We started from a 92-residue minibinder that had no reliably predicted way of sitting on its target, a DUF1871 family protein from Alphaproteobacteria. All the structures and binding outcomes here were computed, and none was measured.

The target sequence: MVRLVLHWAWDPIGVRGIPEAIDEYDGYAPAVFELLQRHAPIPEIADYLIHITRDRMGLEPDQNKSLDVAALLTGLHTIQG

The starting binder: QSLEEKYFKMIVEKFPEIRPLIEKFLELQGVDVKEIFEEAKELSKEKKEFKEKMVKYGKEEFGMSEEEVYENVFLPMLVIELYMEKQAKRNQ

Computed backbone of the complex, before any changes:
């Protein structure tokens, strides 16, 4: 689940549709999953995504998008169990 | 290995029940599930080659029918994309 959402919904670099880049964000999935498992608040998950975008990728983060992705991750994690 | 095959494999192996999960999420967000899936069907017409490659792969490697691939793998992926686009536009 997490890998799918990071690739299709988040995708700050814009690699959606590039086969060689399908695993581009896989390195961040464990930390996101850990946040979800401990029921971190949506703003905390969004802050992690913002940190990665800015500090690891050197890109300007989109706060509203990061909150939307964090809410999607949280909602799907809660439903899935 | 093509893009279609990589995404198909990820969904089938890790999220074989992704469609009901997405539908339940959208209902809780107050989204008209039927409407967004119809939008995805229209978008799929612009992606016929991608769809056909996924269907061929799903039939050959996993024994899935065309309907199973289309309804449970391909359309849910497009719905996620459309949902995120709708969320982004809400802030404008």
């Amino acid at each position: 689940m997490v890998r799918l959402v990071l690739h299709w919904a988040w995708d700050p670099i814009g690699v959606r549709g590039i086969p060689e880049a399908i695993d581009e964000y896989d390195g961040y999935a464990p930390a996101v999953f850990e946040l979800l498992q401990r029921h971190a608040p949506i703003p905390e998950i969004a802050d992690y995504l913002i940190h990665i975008t800015r500090d690891r990728m050197g890109l300007e983060p989109d706060q509203n998008k990061s909150l939307d992705v964090a809410a999607l991750l949280t909602g799907l994690h809660t439903i899935q169990g | 290995q093509s893009l279609e095959e990589k995404y198909f494999k990820m969904i089938v192996e890790k999220f074989p029940e992704i469609r009901p999960l997405i539908e339940k999420f959208l209902e809780l967000q107050g989204v008209d599930v039927k409407e967004i899936f119809e939008e995805a069907k229209e978008l799929s017409k612009e992606k016929k080659e991608f769809k056909e490659k996924m269907v061929k792969y799903g039939k050959e490697e996993f024994g899935m029918s065309e309907e199973e691939v289309y309804e449970n793998v391909f359309l849910p992926m497009l719905v996620i994309e459309l949902y995120m686009e709708k969320q982004a536009k809400r802030n404008q």

Each mutant was compared with the parent sequence, meaning the best design up to that point. Residues belong to the binder unless assigned to the target.

## Gln1→Met and Phe25→Arg

The first mutant combined Gln1→Met, at the chain's tip, with Phe25→Arg in helix 1. Neither original residue had contacts we could trust. It scored below the parent sequence, which we kept. Its placement was also uncertain, leaving no structural explanation.

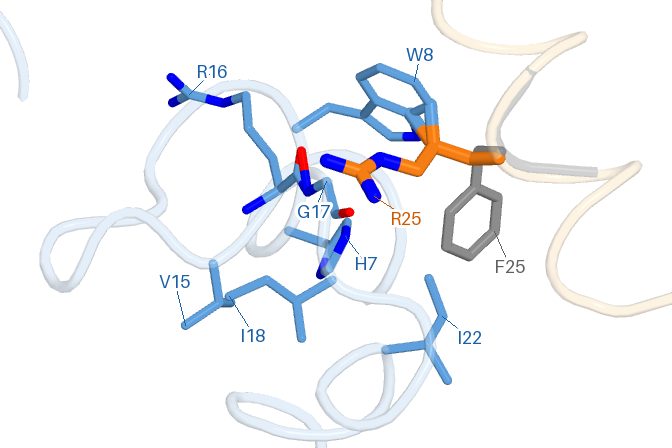
Phe25→Arg, with the old binder overlaid on the new pose, the old side chain gray, the new one orange, and target residues including Trp8 and Arg16 blue. Each close-up shows one of several predicted models, with close polar atoms joined by dashes; some don't hold up in repeat predictions, and the text doesn't count them.

## Gln87→Arg and Asn91→Tyr

Gln87→Arg and Asn91→Tyr changed two helix 4 residues whose partners were likewise unknown. This mutant scored far above the start and became the parent sequence. The binder now had a defined position: Arg87 formed a salt bridge with target Asp68, while Tyr91 hydrogen-bonded to that aspartate and lay against target Asn64. The pair probably anchored helix 4, though this comparison could not divide the credit.

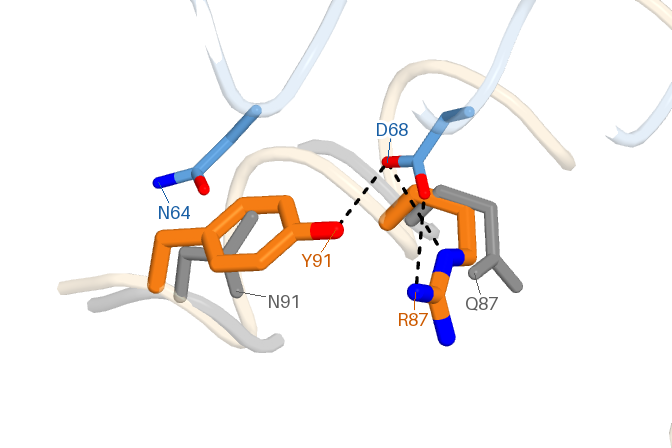
Gln87→Arg and Asn91→Tyr beside target Asn64 and Asp68.

## Phe74→Tyr

Phe74→Tyr added a hydroxyl to a helix 4 ring with no lasting target contact. Predicted binding hardly moved, so Phe74 stayed. The tyrosine found no steady partner either, which likely explains the tolerance.

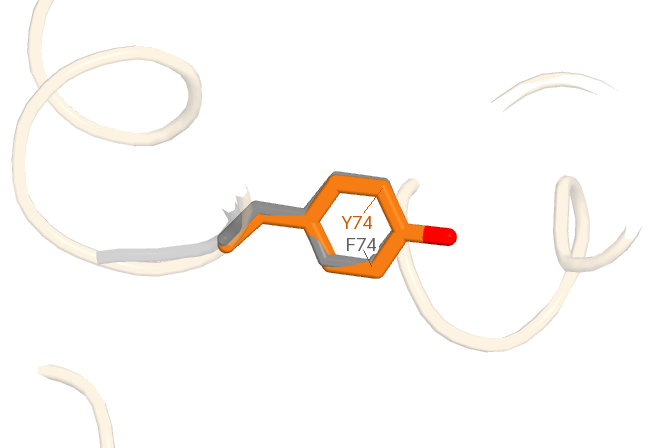
Phe74→Tyr, with no target residue near enough to show.

## Lys14→Phe and Arg87→Glu

Lys14→Phe replaced a helix 1 residue touching target Leu4, and Arg87→Glu reversed the charge facing target Asp68. The mutant was predicted to bind far more weakly. It could no longer be placed reliably. Repulsion between Glu87 and the aspartate was plausible, but either substitution could have contributed.

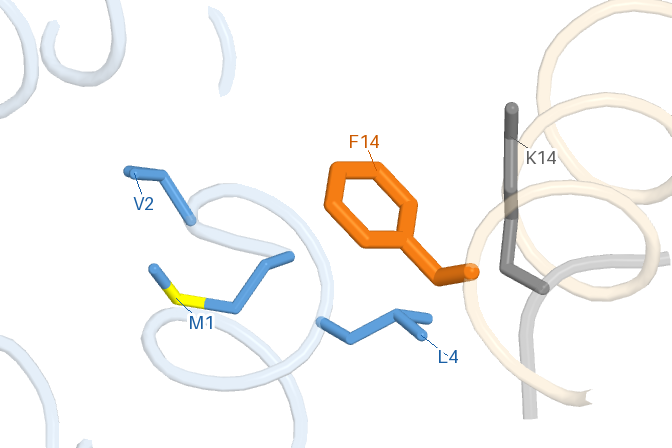
Lys14→Phe overlaid on the parent's pose, near target Met1, Val2 and Leu4.

## Leu3→Lys

Early in helix 1, Leu3→Lys put a charge where leucine had rested against Glu20 in a target loop. The result scored above the parent sequence and was carried forward. Lys3 kept that contact and added a salt bridge to target Asp23, suggesting that this acidic patch suited a positive side chain better than a hydrophobic one.

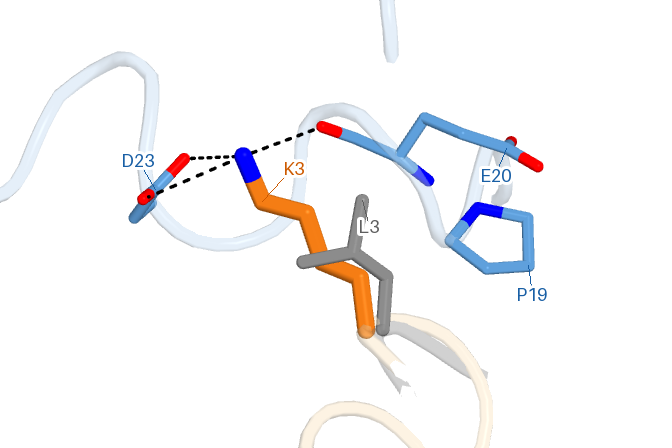
Leu3→Lys beside target Pro19, Glu20 and Asp23.

## Met10→Arg

Met10→Arg changed a helix 1 residue lying against target Leu4 and Ile22. The mutant scored about level and was not kept. Arg10 retained both contacts, hydrogen-bonded to the backbone of target Ile22 and formed a salt bridge with target Asp26, while further contacts appeared elsewhere. It also approached target Arg3, whose like charge may have cancelled those gains.

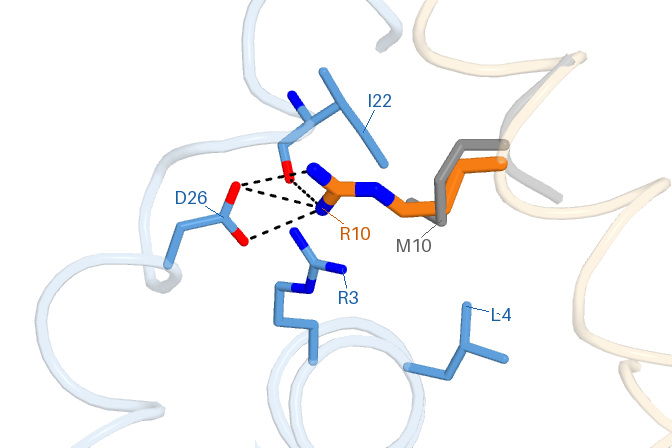
Met10→Arg among target Arg3, Leu4, Ile22 and Asp26.

## Tyr7→Val

Tyr7→Val removed a helix 1 ring that touched target Gly17, Pro19 and Ile22 and hydrogen-bonded to the glycine's backbone. Much weaker binding was predicted. The binder shifted, bringing Val7 against target Trp8, and Lys3 exchanged target Asp23 for target Asp11. Valine, short and lacking a hydroxyl, probably could not hold the target loop.

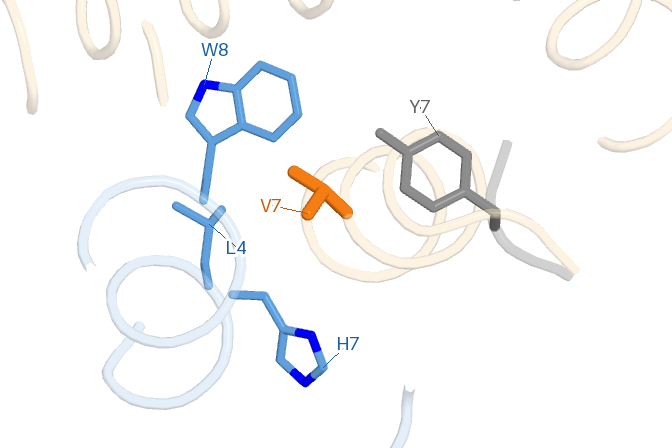
Tyr7→Val near target Leu4, His7 and Trp8, with the old binder overlaid on the new pose.

## Glu60→Asp and Arg87→Gln

Glu60→Asp shortened a helix 3 residue with no steady target partner, while Arg87→Gln neutralized the partner of target Asp68. Together they scored below the parent sequence. Gln87 still touched the aspartate but made no salt bridge. That loss seemed the likelier cause, although the substitutions were not separated.

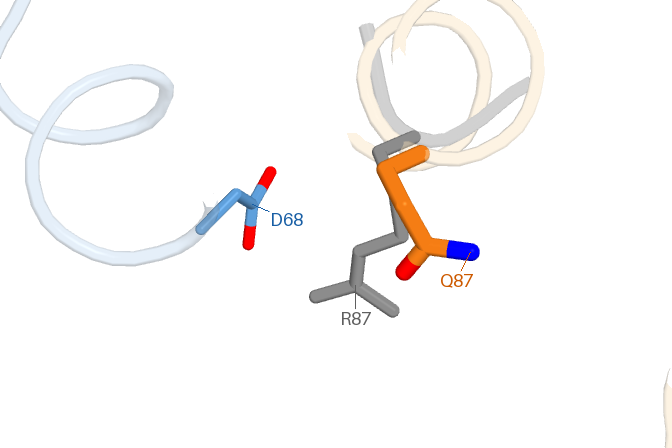
Arg87→Gln beside target Asp68.

## Lys24→Ala

Lys24→Ala trimmed a helix 1 side chain resting on target Ile79. This mutant was predicted to bind more weakly. Ala24 still touched that isoleucine, and Leu28 joined it, so the contacts did not explain the decline.

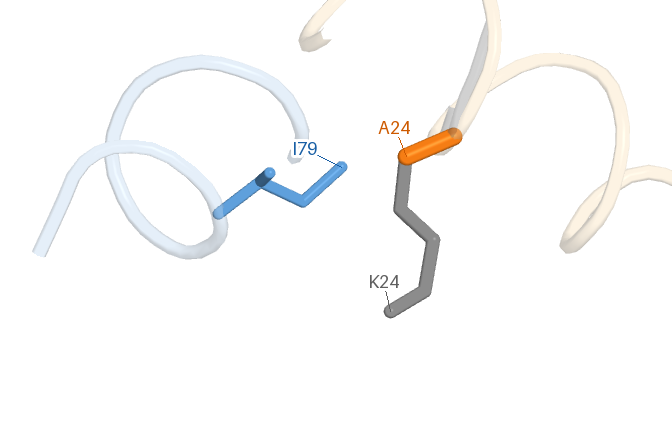
Lys24→Ala beside target Ile79.

## Arg87→Glu

Here Arg87→Glu came alone, replacing the arginine paired with target Asp68. It scored far below the parent sequence. The binder's position became uncertain, showing that this substitution sufficed without any change at position 14. Most likely, attraction had turned into repulsion between two carboxylates.

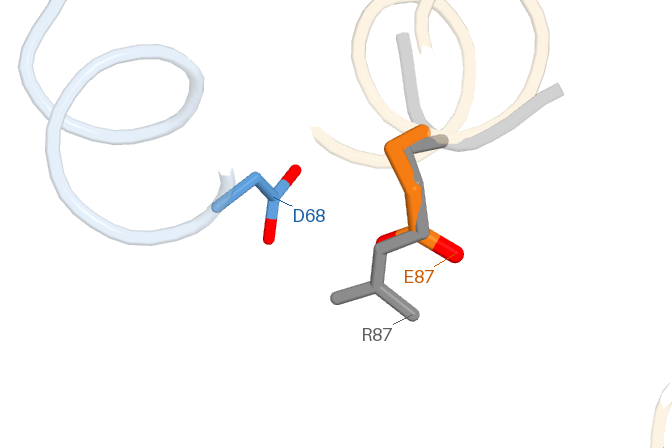
Arg87→Glu overlaid on the parent's pose, beside target Asp68.

## Ile18→Leu and Phe25→Leu

Ile18→Leu and Phe25→Leu both altered helix 1. Ile18 had touched target Met1 and Leu4, and Phe25 had covered target Ala71, Leu72 and Gly75. Predicted binding was far weaker. Leu18 kept the same partners, whereas Leu25 met target Gly75, Leu76 and Ile79. A broad ring may fit better over small alanine and glycine residues, but an effect of Leu18 could not be excluded.

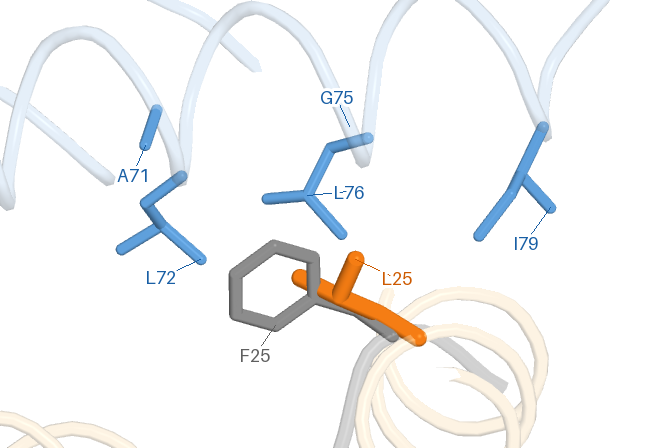
Phe25→Leu against target Ala71, Leu72, Gly75, Leu76 and Ile79.

## Ile11→His

Ile11→His introduced a polar ring where helix 1 met target Trp8. The mutant was predicted to bind more tightly and became the parent sequence. His11 kept the tryptophan contact, added a hydrogen bond to it and reached target Leu4. Elsewhere, Tyr7 gained a hydrogen bond to target His7, and Ile22 met target Leu76. Histidine probably helped by combining packing with a bond that isoleucine cannot make.

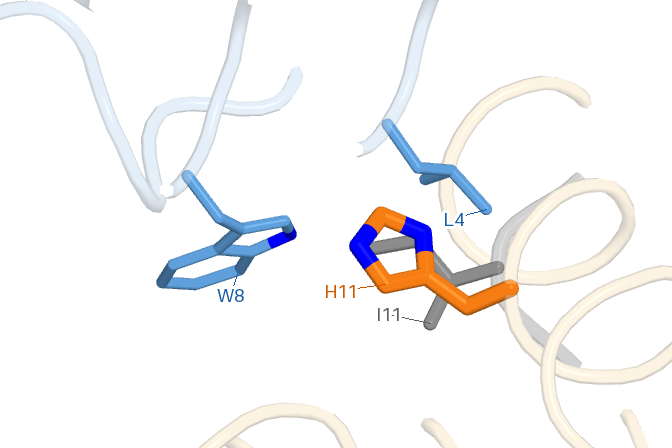
Ile11→His beside target Leu4 and Trp8.

## Arg87→Ser

With Arg87→Ser, a small neutral residue replaced the salt-bridge partner of target Asp68. The design scored far below the parent sequence. Serine only grazed the aspartate, and although Arg90 formed a replacement bridge, Ile22 lost its contact with target Leu76. Apparently a charge one helical turn away could not do the same job.

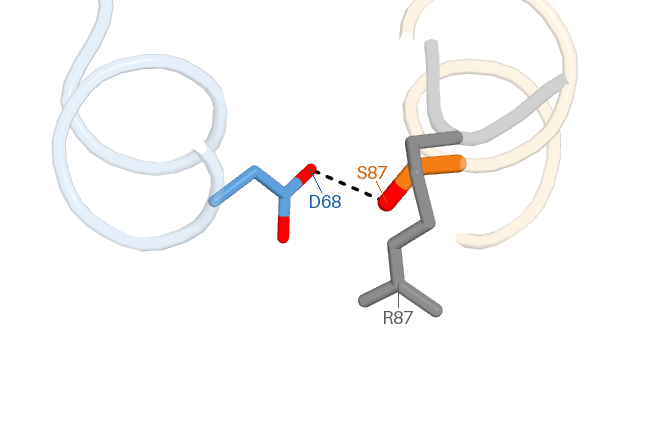
Arg87→Ser beside target Asp68.

## Leu21→Tyr

Leu21→Tyr enlarged a helix 1 residue set against target Ile79 and Gln80. The prediction was for weaker binding. Tyr21 kept both partners, but Ile22 lost target Leu76 while Glu4 gained target Pro19. The bulkier ring may have disturbed the neighboring packing.

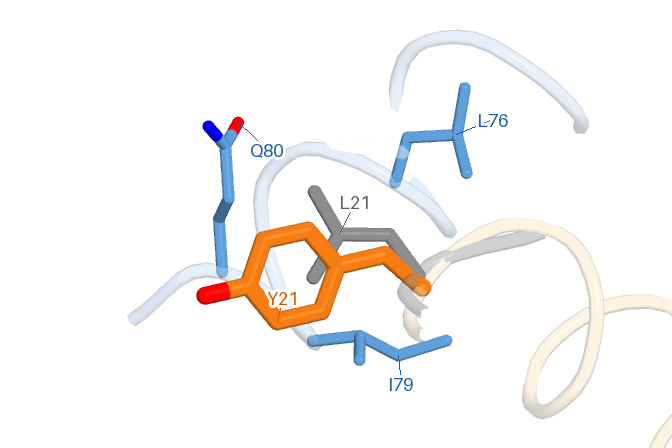
Leu21→Tyr near target Leu76, Ile79 and Gln80.

## His11→Arg and Phe50→Leu

His11→Arg replaced the ring contacting target Leu4 and Trp8, and Phe50→Leu replaced a helix 3 ring touching target Trp8 and Gly17. This pair scored far below the parent sequence. Neither new residue held a steady target contact, the binder moved, and Lys3 lost its salt bridge. Removing two partners of the tryptophan probably loosened the site, though their shares remained unknown.

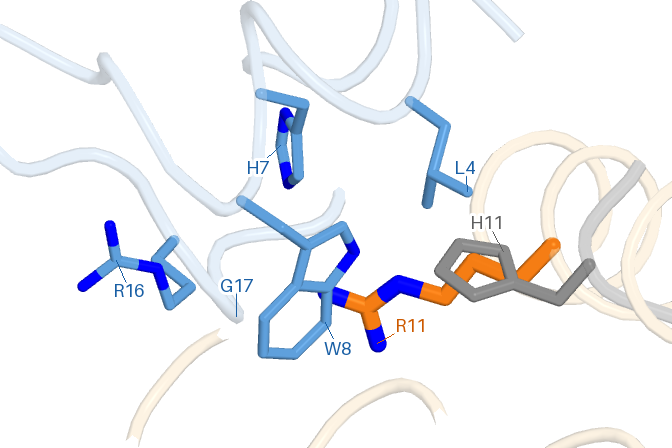
His11→Arg near target Leu4, His7, Trp8, Arg16 and Gly17.

## Glu81→Asp

Glu81→Asp shortened a helix 4 residue that touched target Trp8 and formed a salt bridge with target Arg16. Predicted binding was essentially unchanged, and Glu81 stayed. Asp81 gave up the packing, and Phe15 also lost the tryptophan, but the salt bridge survived, which may have been enough.

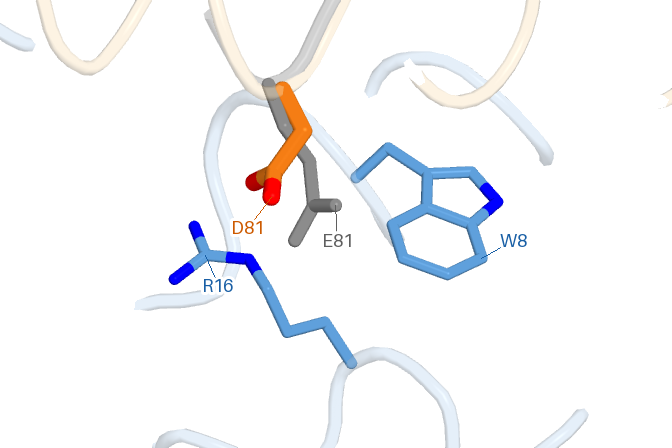
Glu81→Asp beside target Trp8 and Arg16.

## The resulting design

The best design was the Ile11→His mutant, which also carried Leu3→Lys, Gln87→Arg and Asn91→Tyr. It scored far above the start and had a confidently predicted interface.

Its sequence: QSKEEKYFKMHVEKFPEIRPLIEKFLELQGVDVKEIFEEAKELSKEKKEFKEKMVKYGKEEFGMSEEEVYENVFLPMLVIELYMEKRAKRYQ

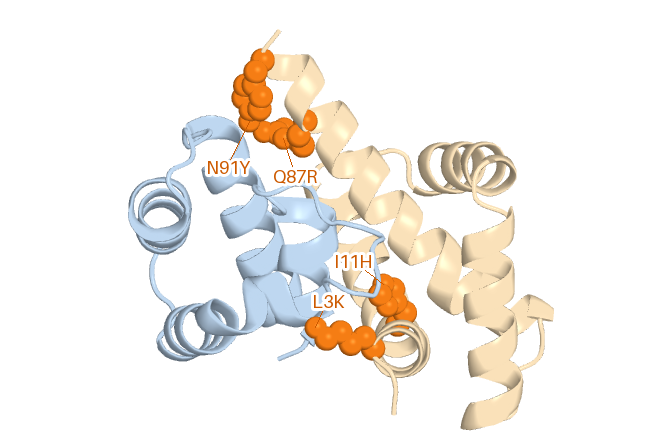
The final complex, with the target pale blue, the binder pale orange and side chains differing from the start as orange spheres.

The predictions favored a binder that gripped mainly through helices 1 and 4, with charges matched to the target's. That meant arginine at 87 for target Asp68, accompanied by Tyr91, lysine at 3 for target Glu20 and Asp23, and either acidic residue at 81 for target Arg16.

They also favored well-placed rings: tyrosine at 7 on the target loop around Gly17, and histidine at 11 against target Trp8. Phe25 and Phe50 looked worth keeping, though each was changed only alongside another residue. Near target Ile79, leucine at 21 and lysine at 24 were preferred.

The changes to avoid were an acidic or small neutral residue at 87, shorter side chains at 7 or 24, and a bulky ring at 21. Extra contacts alone did not ensure tighter predicted binding, as arginine at 10 showed beside a like charge on the target.